Biochemist: The target is an immunoglobulin I-set domain-containing protein from Rotaria magnacalcarata: MASDEDRIPKFVNIDEQYGSNRADSILFGFEQELKSVTVREGDSARLEAKIRLLSTSSNIQIDRSLLHVEWRLNDTHITSDHNPRYRFNSISEENLYWMDIRLCEQQDEGVYTIYISYDHDRFHDESSAYLFVDSELKKN

The starting binder is a nanobody: QVQLVETGGGLVQPGGSLRLSCTASGFTFSSYFLTWYRQAPGKQRELVAVISDDGSRTNYTDSVRGRFTISRDNTKNMVYLQMNSLKPEDTAVYYCNVISKNSWGQGTQVTVSS

A model of the two together, with the target as the first chain:
Amino acid sequence: MASDEDRIPKFVNIDEQYGSNRADSILFGFEQELKSVTVREGDSARLEAKIRLLSTSSNIQIDRSLLHVEWRLNDTHITSDHNPRYRFNSISEENLYWMDIRLCEQQDEGVYTIYISYDHDRFHDESSAYLFVDSELKKN
Amino acid sequence: QVQLVETGGGLVQPGGSLRLSCTASGFTFSSYFLTWYRQAPGKQRELVAVISDDGSRTNYTDSVRGRFTISRDNTKNMVYLQMNSLKPEDTAVYYCNVISKNSWGQGTQVTVSS
């Protein structure tokens, strides 16, 4: 049984015209998927992913302007406008994407998803993580 | 390869109980949070329950809270869902899932019908 790291990138072969050699042109998916975490109320949380986006053909160049990254909480698209405690960041050269939730509250608990797509959703993938926010207030 | 095999589904009358099991392989089980999802005909999959990697934290969707209990055995790579006080609206295919890996098994059918 061959096993790669944590995940084999998903190849979407939508150009099944006739030839076998046209199937392997873009490697797209997650090199590092999100990881679920538990934090205490008032602490910050980070959800981080690293994508894999590269061409396996010398005839195809990656155009990063075609890459779309969207974050969701419980299947609802979220941005920094929705909550001033959210921060969304990336290091494009390293294919690294993360969000921070500052000063976590009980209502921040839920399923966070990073959805990635390339070339008008021709290639797409997603990774999810659950955030537990512990409300352990010890009274004096 | 991540593999998830759900068992324990069946046909049960309202008010009855079932215990679902999920065997997981192909990853370091004890390092991951586990979830149960369900999907009723014509509806989207919904999260039912989640359990942290060491089992110290759990949470549930509101419609099952108090009736369902998620648990895990890291020595056997198993996650369970004990379902009590079942209702017709609990009818669905139930899936266990390693939430971060987006990998799904075939699921196990639960049908609650009189």
């Amino acid at each position: 049984m061959a096993s790669d790291e944590d995940r084999i990138p998903k190849f979407v072969n939508i150009d099944e015209q006739y030839g076998s050699n046209r199937a392997d042109s873009i490697l797209f998916g997650f090199e590092q998927e999100l990881k679920s975490v538990t934090v205490r109320e008032g602490d910050s949380a980070r959800l981080e992913a690293k994508i894999r986006l590269l061409s396996t053909s010398s005839n195809i160049q990656i155009d990063r302007s075609l890459l779309h990254v969207e974050w969701r909480l419980n299947d609802t698209h979220i941005t920094s406008d929705h909550n001033p405690r959210y921060r969304f960041n990336s290091i494009s050269e390293e294919n690294l994407y993360w969000m921070d939730i500052r000063l976590c509250e009980q209502q921040d608990e839920g399923v966070y998803t990073i959805y990635i797509s390339y070339d008008h959703d021709r290639f797409h993938d997603e990774s999810s993580a659950y955030l537990f926010v512990d409300s352990e207030l010890k009274k004096n | 390869q991540v593999q998830l095999v759900e068992t324990g589904g069946g046909l049960v009358q309202p008010g009855g109980s079932l215990r679902l099991s999920c065997t997981a392989s192909g990853f370091t089980f004890s390092s991951y949070f586990l979830t149960w999802y369900r999907q009723a005909p014509g509806k989207q999959r919904e999260l039912v329950a989640v359990i942290s990697d060491d089992g110290s934290r759990t949470n549930y969707t509101d419609s099952v809270r108090g009736r369902f209990t998620i648990s895990r055995d890291n020595t056997k790579n198993m996650v369970y869902l004990q379902m009590n006080s079942l209702k017709p609206e609990d009818t669905a295919v139930y899936y266990c899932n390693v939430i971060s890996k987006n990998s799904w098994g075939q699921g196990t059918q639960v049908t609650v019908s009189s």

How does it sit?

Structural biologist: Every structure and outcome here is computed by a prediction model, with no lab measurement. Numbering is sequential along each chain. The binder's Phe33, Leu47, Val50 and Ser52 cover a patch around target Tyr130 and Phe132. In CDR2, Arg57 and Asn59 add polar contacts, while CDR3 lies along target Ser128, its Lys101 pairing with target Glu33. This is our first template, the best design so far, on which each mutant is built and judged.

Biochemist: Take Arg57 to Tyr. The arginine forms salt bridges with target Glu109 and Asp134 and rests on Phe132. Is this mutant worth pursuing?

Structural biologist: No, it is predicted to bind worse. Tyrosine touches target Thr38 and Phe132, but both salt bridges go, as do the binder's Ser52 contact with Phe132 and Asn59 hydrogen bond to Tyr130. A neutral ring probably cannot replace a positive charge beside two carboxylates.

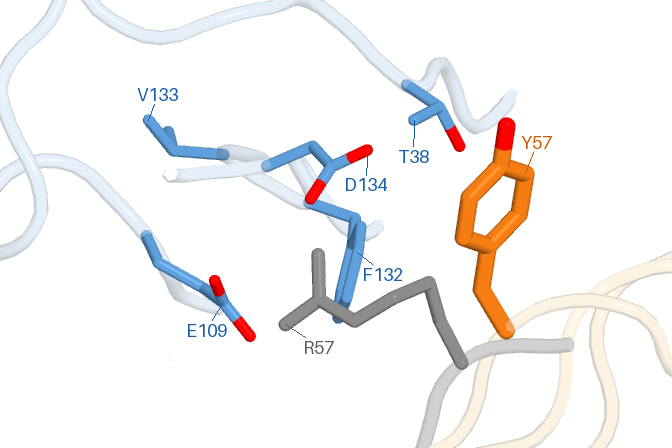
Arg57 to Tyr, with the old side chain gray, the new one orange, and target residues including Glu109, Phe132 and Asp134 blue. Each close-up shows one of several predicted models, with close polar atoms joined by dashes; the description keeps to bonds found in a majority of the models.

Biochemist: Would Arg57 to Val, at that same salt-bridging position, bind less well than the template?

Structural biologist: Yes, far less well, by prediction. No reliable pose emerges, so there are no new contacts to read. Valine presumably lacks both the charge and the reach this site favors.

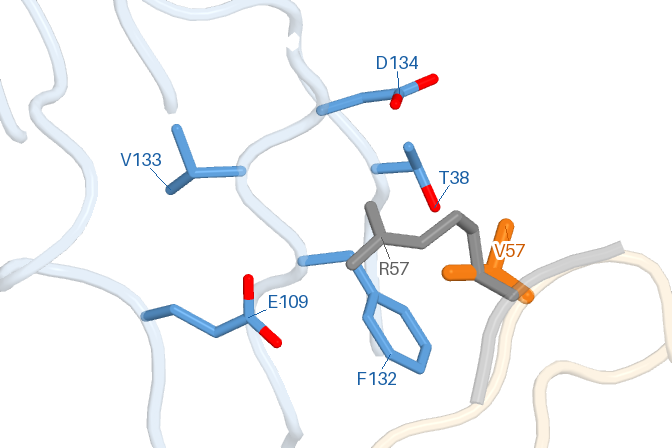
Arg57 to Val, with target Thr38, Glu109, Phe132 and Asp134.

Biochemist: Ile51 in CDR2 only grazes target Phe132. Does Ile51 to Leu tend to improve or spoil binding?

Structural biologist: It tends to spoil it in the model. Leucine makes no lasting target contact, and the binder shifts. The contacts don't explain the loss, though altered branching might disturb the support for CDR2.

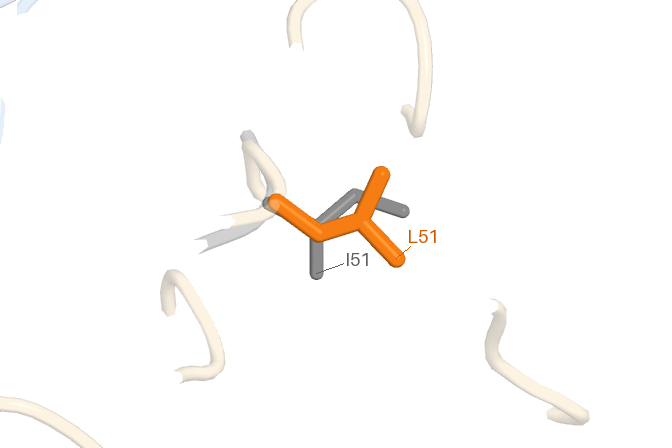
Ile51 to Leu, with no target residue near enough to draw.

Biochemist: Ser100 in CDR3 shares a main-chain hydrogen bond with target Ser128. Is Ser100 to Val likely to gain or lose affinity?

Structural biologist: It is predicted to lose a great deal. Valine sits against target Glu33, and the hydrogen bond is gone. A branched, nonpolar side chain may keep the two backbones from meeting.

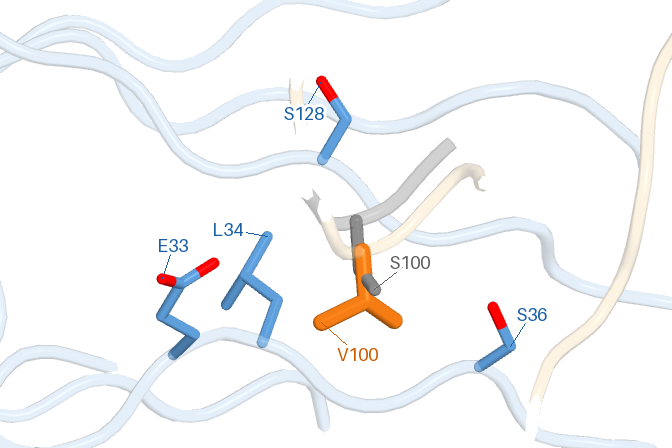
Ser100 to Val, with the old binder laid onto the new pose, beside target Glu33, Leu34, Ser36 and Ser128.

Biochemist: Asn102 in CDR3 brushes target Lys10, Asp125 and Glu126. Is Asn102 to Trp worth pursuing?

Structural biologist: No, predicted binding is weaker. The pose moves and binder Ile99 picks up target Tyr130, but tryptophan itself finds no stable partner. This charged edge seems to offer a large ring nowhere to settle.

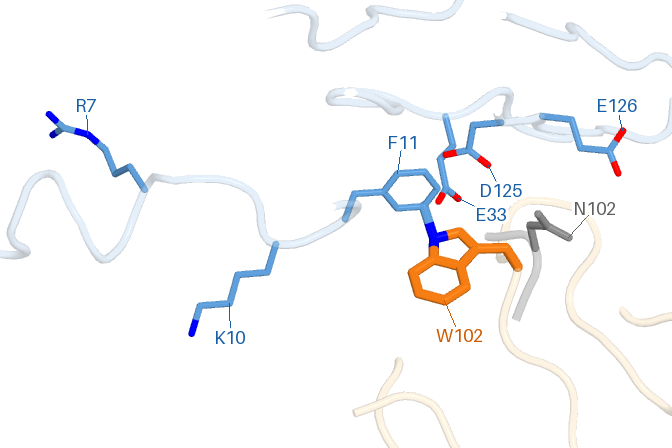
Asn102 to Trp, with target residues including Lys10, Asp125 and Glu126.

Biochemist: Would Asn102 to Asp, facing those same residues, bind less well than the template?

Structural biologist: Yes, less well in the model. Aspartate also keeps no consistent contact. Its size matches asparagine's, so bulk cannot explain both losses; a small, neutral amide may simply suit this partly acidic edge.

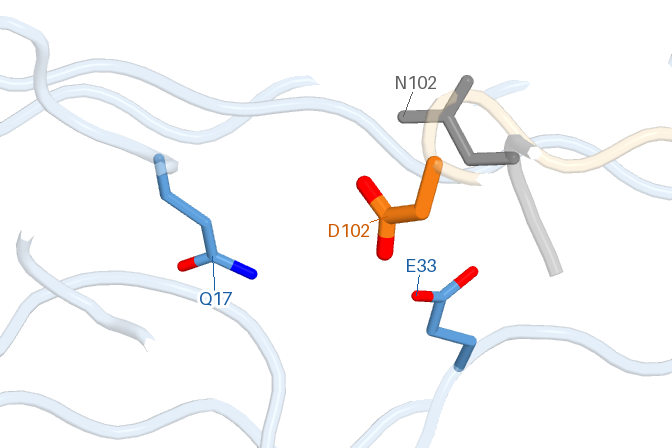
Asn102 to Asp, with the old binder laid onto the new pose, showing target Gln17 and Glu33.

Biochemist: Now Arg57 to Lys together with Ile99 to Leu. The arginine bridges target Glu109 and Asp134, and the isoleucine, in CDR3, lies on target Val111, Ser128 and Ala129. Does the pair improve or spoil binding?

Structural biologist: It improves predicted binding, and this mutant becomes the template. In a shifted pose, lysine keeps the Asp134 salt bridge and Phe132 contact but releases Glu109. Leucine trades Val111 for Tyr130, and binder Lys101 gains a salt bridge with target Asp125. Retaining a long, positive side chain while refitting a hydrophobic one is plausibly helpful, but neither edit can be credited alone.

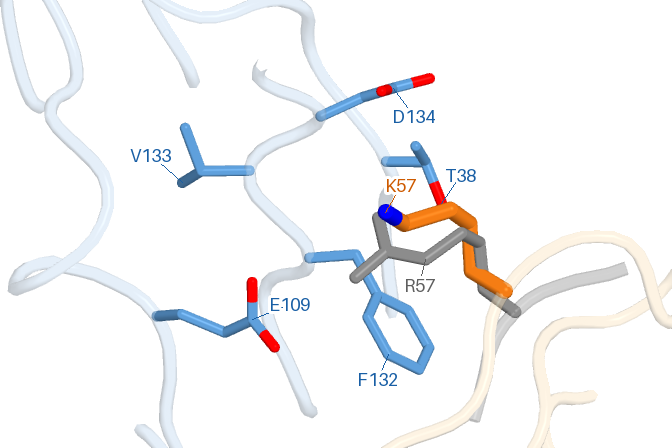
Arg57 to Lys, with target Thr38, Glu109, Phe132 and Asp134.

Biochemist: Tyr32 in CDR1 has no regular contact with the target. Assess whether Tyr32 to Glu gains or loses affinity.

Structural biologist: It is expected to gain, so the edit is carried forward. Glutamate makes no regular contact either, but the binder resettles. Its Ser31 forms a backbone hydrogen bond with target Lys35, and Leu99 reaches target Val111 and bonds backbone to backbone with Ser128. The Lys101 bridge to target Asp125 is lost. The benefit looks indirect, perhaps through better seating of the loops.

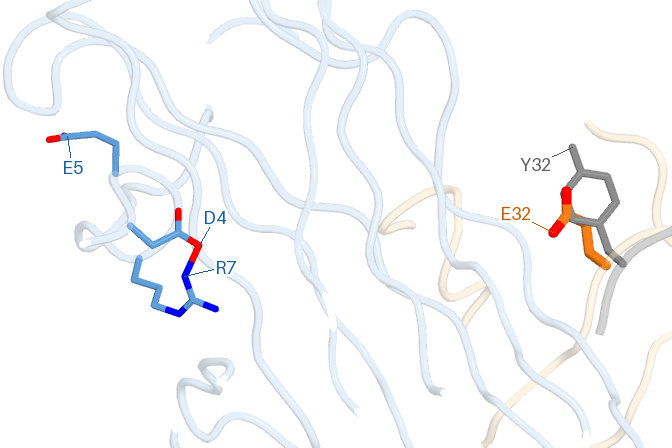
Tyr32 to Glu, with target Asp4, Glu5 and Arg7.

Biochemist: Asn59 in CDR2 hydrogen-bonds to target Glu109 and Tyr130. Is Asn59 to Val worth pursuing?

Structural biologist: No, it is modelled as a weaker binder. Valine leans on target Tyr130 and Phe132, but its side chain cannot hydrogen-bond. Binder Asn102 gains target Glu126, while Phe33 loses target Val37 and Ser52 loses Phe132. The amide's bonds appear to be worth more than added nonpolar contact.

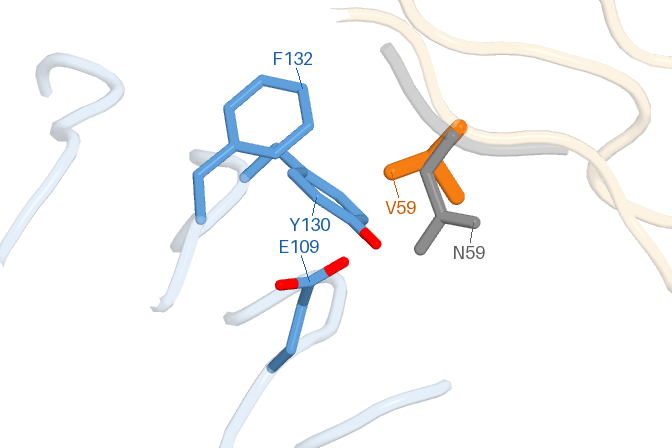
Asn59 to Val, with target Glu109, Tyr130 and Phe132.

Biochemist: Ser31 in CDR1 has that backbone hydrogen bond to target Lys35. Would Ser31 to Asp bind less well?

Structural biologist: No, about as well by prediction, and the template stays. The bond persists and binder Asn102 touches target Glu126, but aspartate forms no salt bridge with Lys35. A backbone bond may be fairly indifferent to this swap.

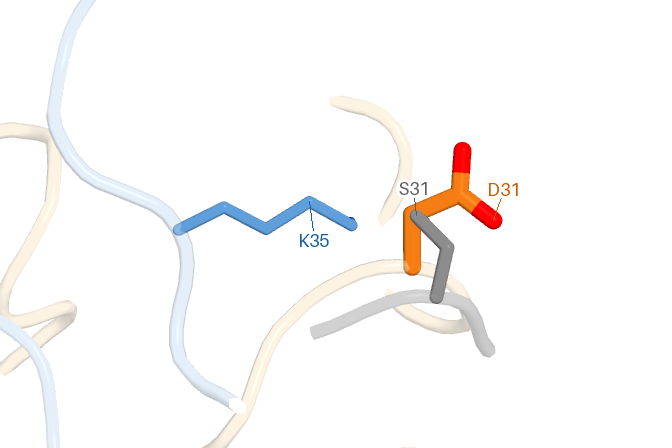
Ser31 to Asp, beside target Lys35.

Biochemist: In this template, Ser100 makes backbone hydrogen bonds with target Ser127 and Ser128. Does Ser100 to Asn improve or spoil binding?

Structural biologist: The prediction is that it spoils it. Asparagine touches target Glu33 and hydrogen-bonds to Ser127 and the backbones of Leu34 and Ser128. However, the pose shifts: binder Leu99 loses target Val111 and its main-chain bond to Ser128, and Lys101 loses its bridge to target Glu33. The larger side chain seems to make its own bonds at its neighbors' expense.

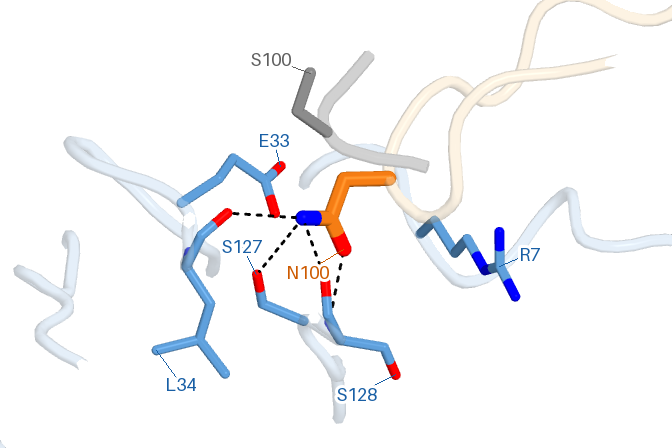
Ser100 to Asn, with the old binder laid onto the new pose, beside target Glu33, Leu34, Ser127 and Ser128.

Biochemist: The binder's Phe33, in CDR1, rests on target Ser36, Val37 and Phe132. Is Phe33 to Ala likely to gain or lose affinity?

Structural biologist: The model expects a gain, making this the new template. Alanine only skims target Ser36. As the pose adjusts, binder Lys57 reaches target Thr38 and Asn102 reaches Glu126, while Leu99 leaves Val111. The ring may have been propping the binder in a less favorable position, so a contacting residue is not necessarily a helpful one.

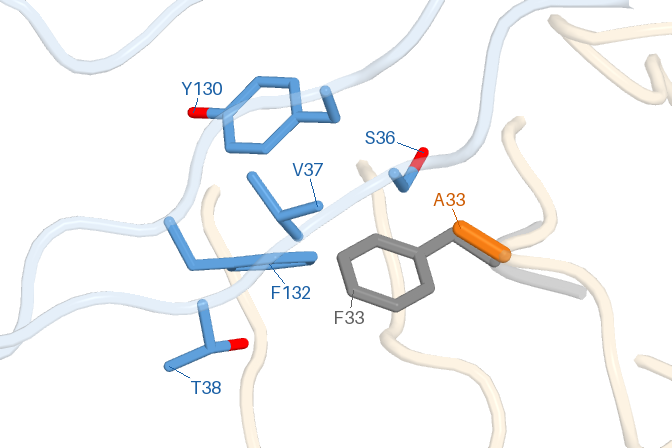
Phe33 to Ala, with target Ser36, Val37, Thr38, Tyr130 and Phe132.

Biochemist: Consider Ser31 to Ala with Leu99 to Phe. The serine bonds to target Lys35; the leucine lies across target Ser128, Ala129 and Tyr130, with a main-chain bond to Ser128. Is this mutant worth pursuing?

Structural biologist: No, its predicted binding is far worse. Alanine loses Lys35, which pairs with binder Glu32 instead. Phenylalanine keeps leucine's packing and adds target Val111, but the pose moves, and the backbone bonds from binder positions 99 and 100 all vanish. Lys57 also leaves target Thr38. The ring may pry CDR3 off the strand, though the two edits cannot be separated.

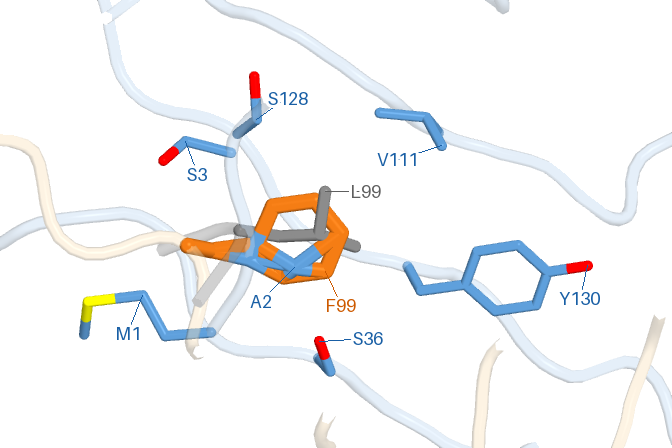
Leu99 to Phe, with target residues including Val111, Ser128 and Tyr130.

Biochemist: What about Val50 to Leu with Lys57 to Tyr? In CDR2, the valine covers target Tyr130 and Phe132, while the lysine touches target Thr38 and Phe132 and bridges Asp134. Would this bind less well?

Structural biologist: Yes, much less well in the prediction, with no trustworthy pose. Losing the positive charge is a likely contributor, since tyrosine alone hurt here earlier. Leucine might crowd the aromatic patch, but its share is unknown.

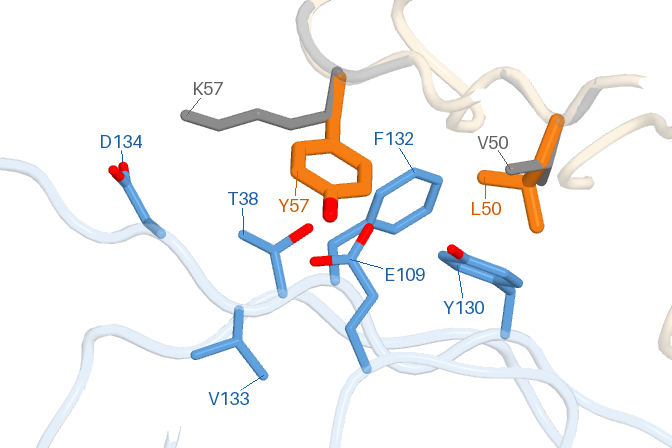
Lys57 to Tyr and Val50 to Leu, with the mutant laid onto the earlier design's pose, beside target Tyr130, Phe132 and Asp134.

Biochemist: Ser52 in CDR2 touches target Phe132. Does Ser52 to Trp tend to help or harm binding?

Structural biologist: It tends to harm predicted binding, although tryptophan spreads over target Ser36, Val37, Thr38 and Phe132. The contacts alone don't explain that. Binder Phe33 covered much the same patch, which hints that bulk there is unwelcome.

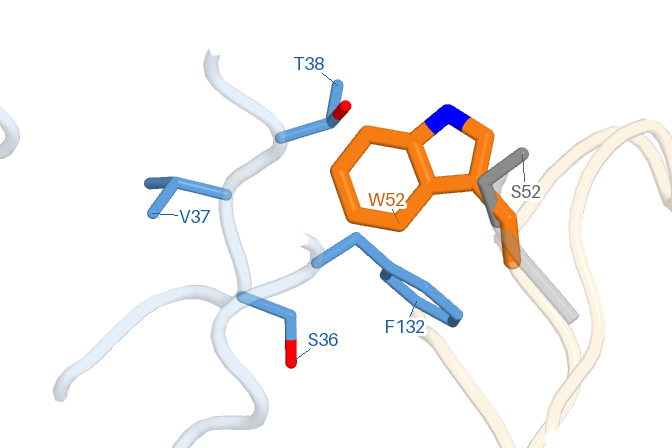
Ser52 to Trp, with target Ser36, Val37, Thr38 and Phe132.

Biochemist: Ser100 still holds target Ser127 and Ser128 through backbone bonds. Assess the affinity of Ser100 to Leu.

Structural biologist: It is predicted to fall sharply. Leucine loses both bonds and hardly reaches target Glu33. In the displaced pose, binder Leu99 regains target Val111 but loses its bond to Ser128, and Asn102 leaves Glu126. As with valine, nonpolar bulk probably disrupts the backbone pairing.

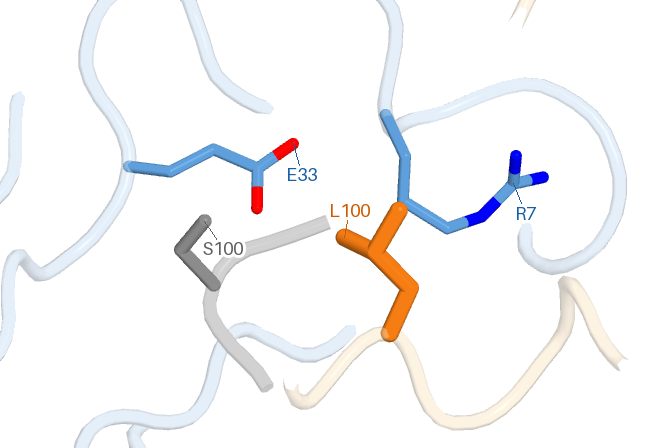
Ser100 to Leu, with the old binder laid onto the new pose, showing target Arg7 and Glu33.

Biochemist: And Ser100 to Asp, at that same backbone-bonded position? Is it worth pursuing?

Structural biologist: No, computed binding is worse. Aspartate holds no steady contact, and the binder moves. Its Asn59 packs against target Glu109 and Leu99 against Val111, but the Leu99 bond to Ser128, the Lys101 bridge to Glu33 and the Asn102 contact with Glu126 disappear. All four replacements are larger than serine, suggesting limited room; repulsion from target Glu33 may add to this one's trouble.

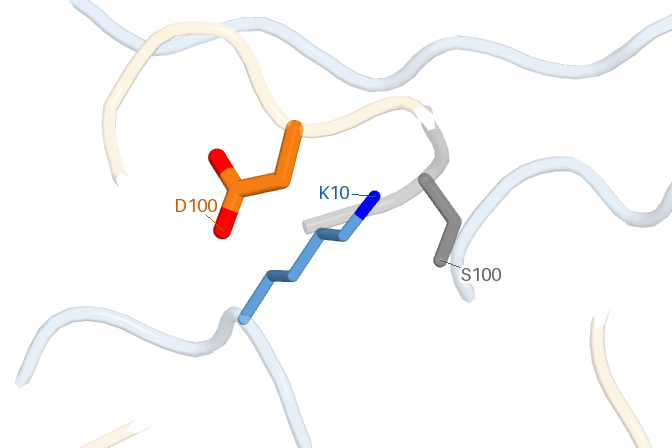
Ser100 to Asp, with the old binder laid onto the new pose, showing target Lys10.

Biochemist: Which design is best overall?

Structural biologist: The one carrying Tyr32 to Glu, Phe33 to Ala, Arg57 to Lys and Ile99 to Leu. It is predicted to bind far better than the start, with a confidently modelled interface: QVQLVETGGGLVQPGGSLRLSCTASGFTFSSEALTWYRQAPGKQRELVAVISDDGSKTNYTDSVRGRFTISRDNTKNMVYLQMNSLKPEDTAVYYCNVLSKNSWGQGTQVTVSS

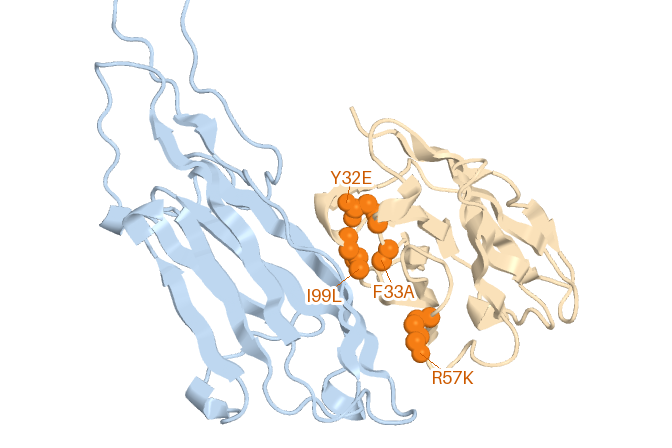
The whole final complex, with the target pale blue, the binder pale orange and the changed side chains as orange spheres.

Biochemist: So what does this target want from a binder?

Structural biologist: The predictions favor close contact along the target strand from Ser127 to Asp134. In CDR2, that means a long, positive residue at 57 for target Asp134, a hydrogen-bonding Asn59 for target Glu109 and Tyr130, and compact Val50 and Ser52 over target Phe132. In CDR3, they favor aliphatic Leu99 and small Ser100 pairing with the target's backbone at Ser128, Lys101 opposite target Glu33, and neutral Asn102 beside target Glu126. In CDR1, they favor a backbone bond from position 31 to target Lys35, a small residue at 33 and, apparently indirectly, glutamate at 32.

They disfavor removing the charge at binder position 57 or the amide at 59, enlarging Ser100, swapping Ile51 for leucine, and putting tryptophan or aspartate at 102. Large rings at 33 and 52, and possibly 99, add contacts yet come with weaker predicted binding.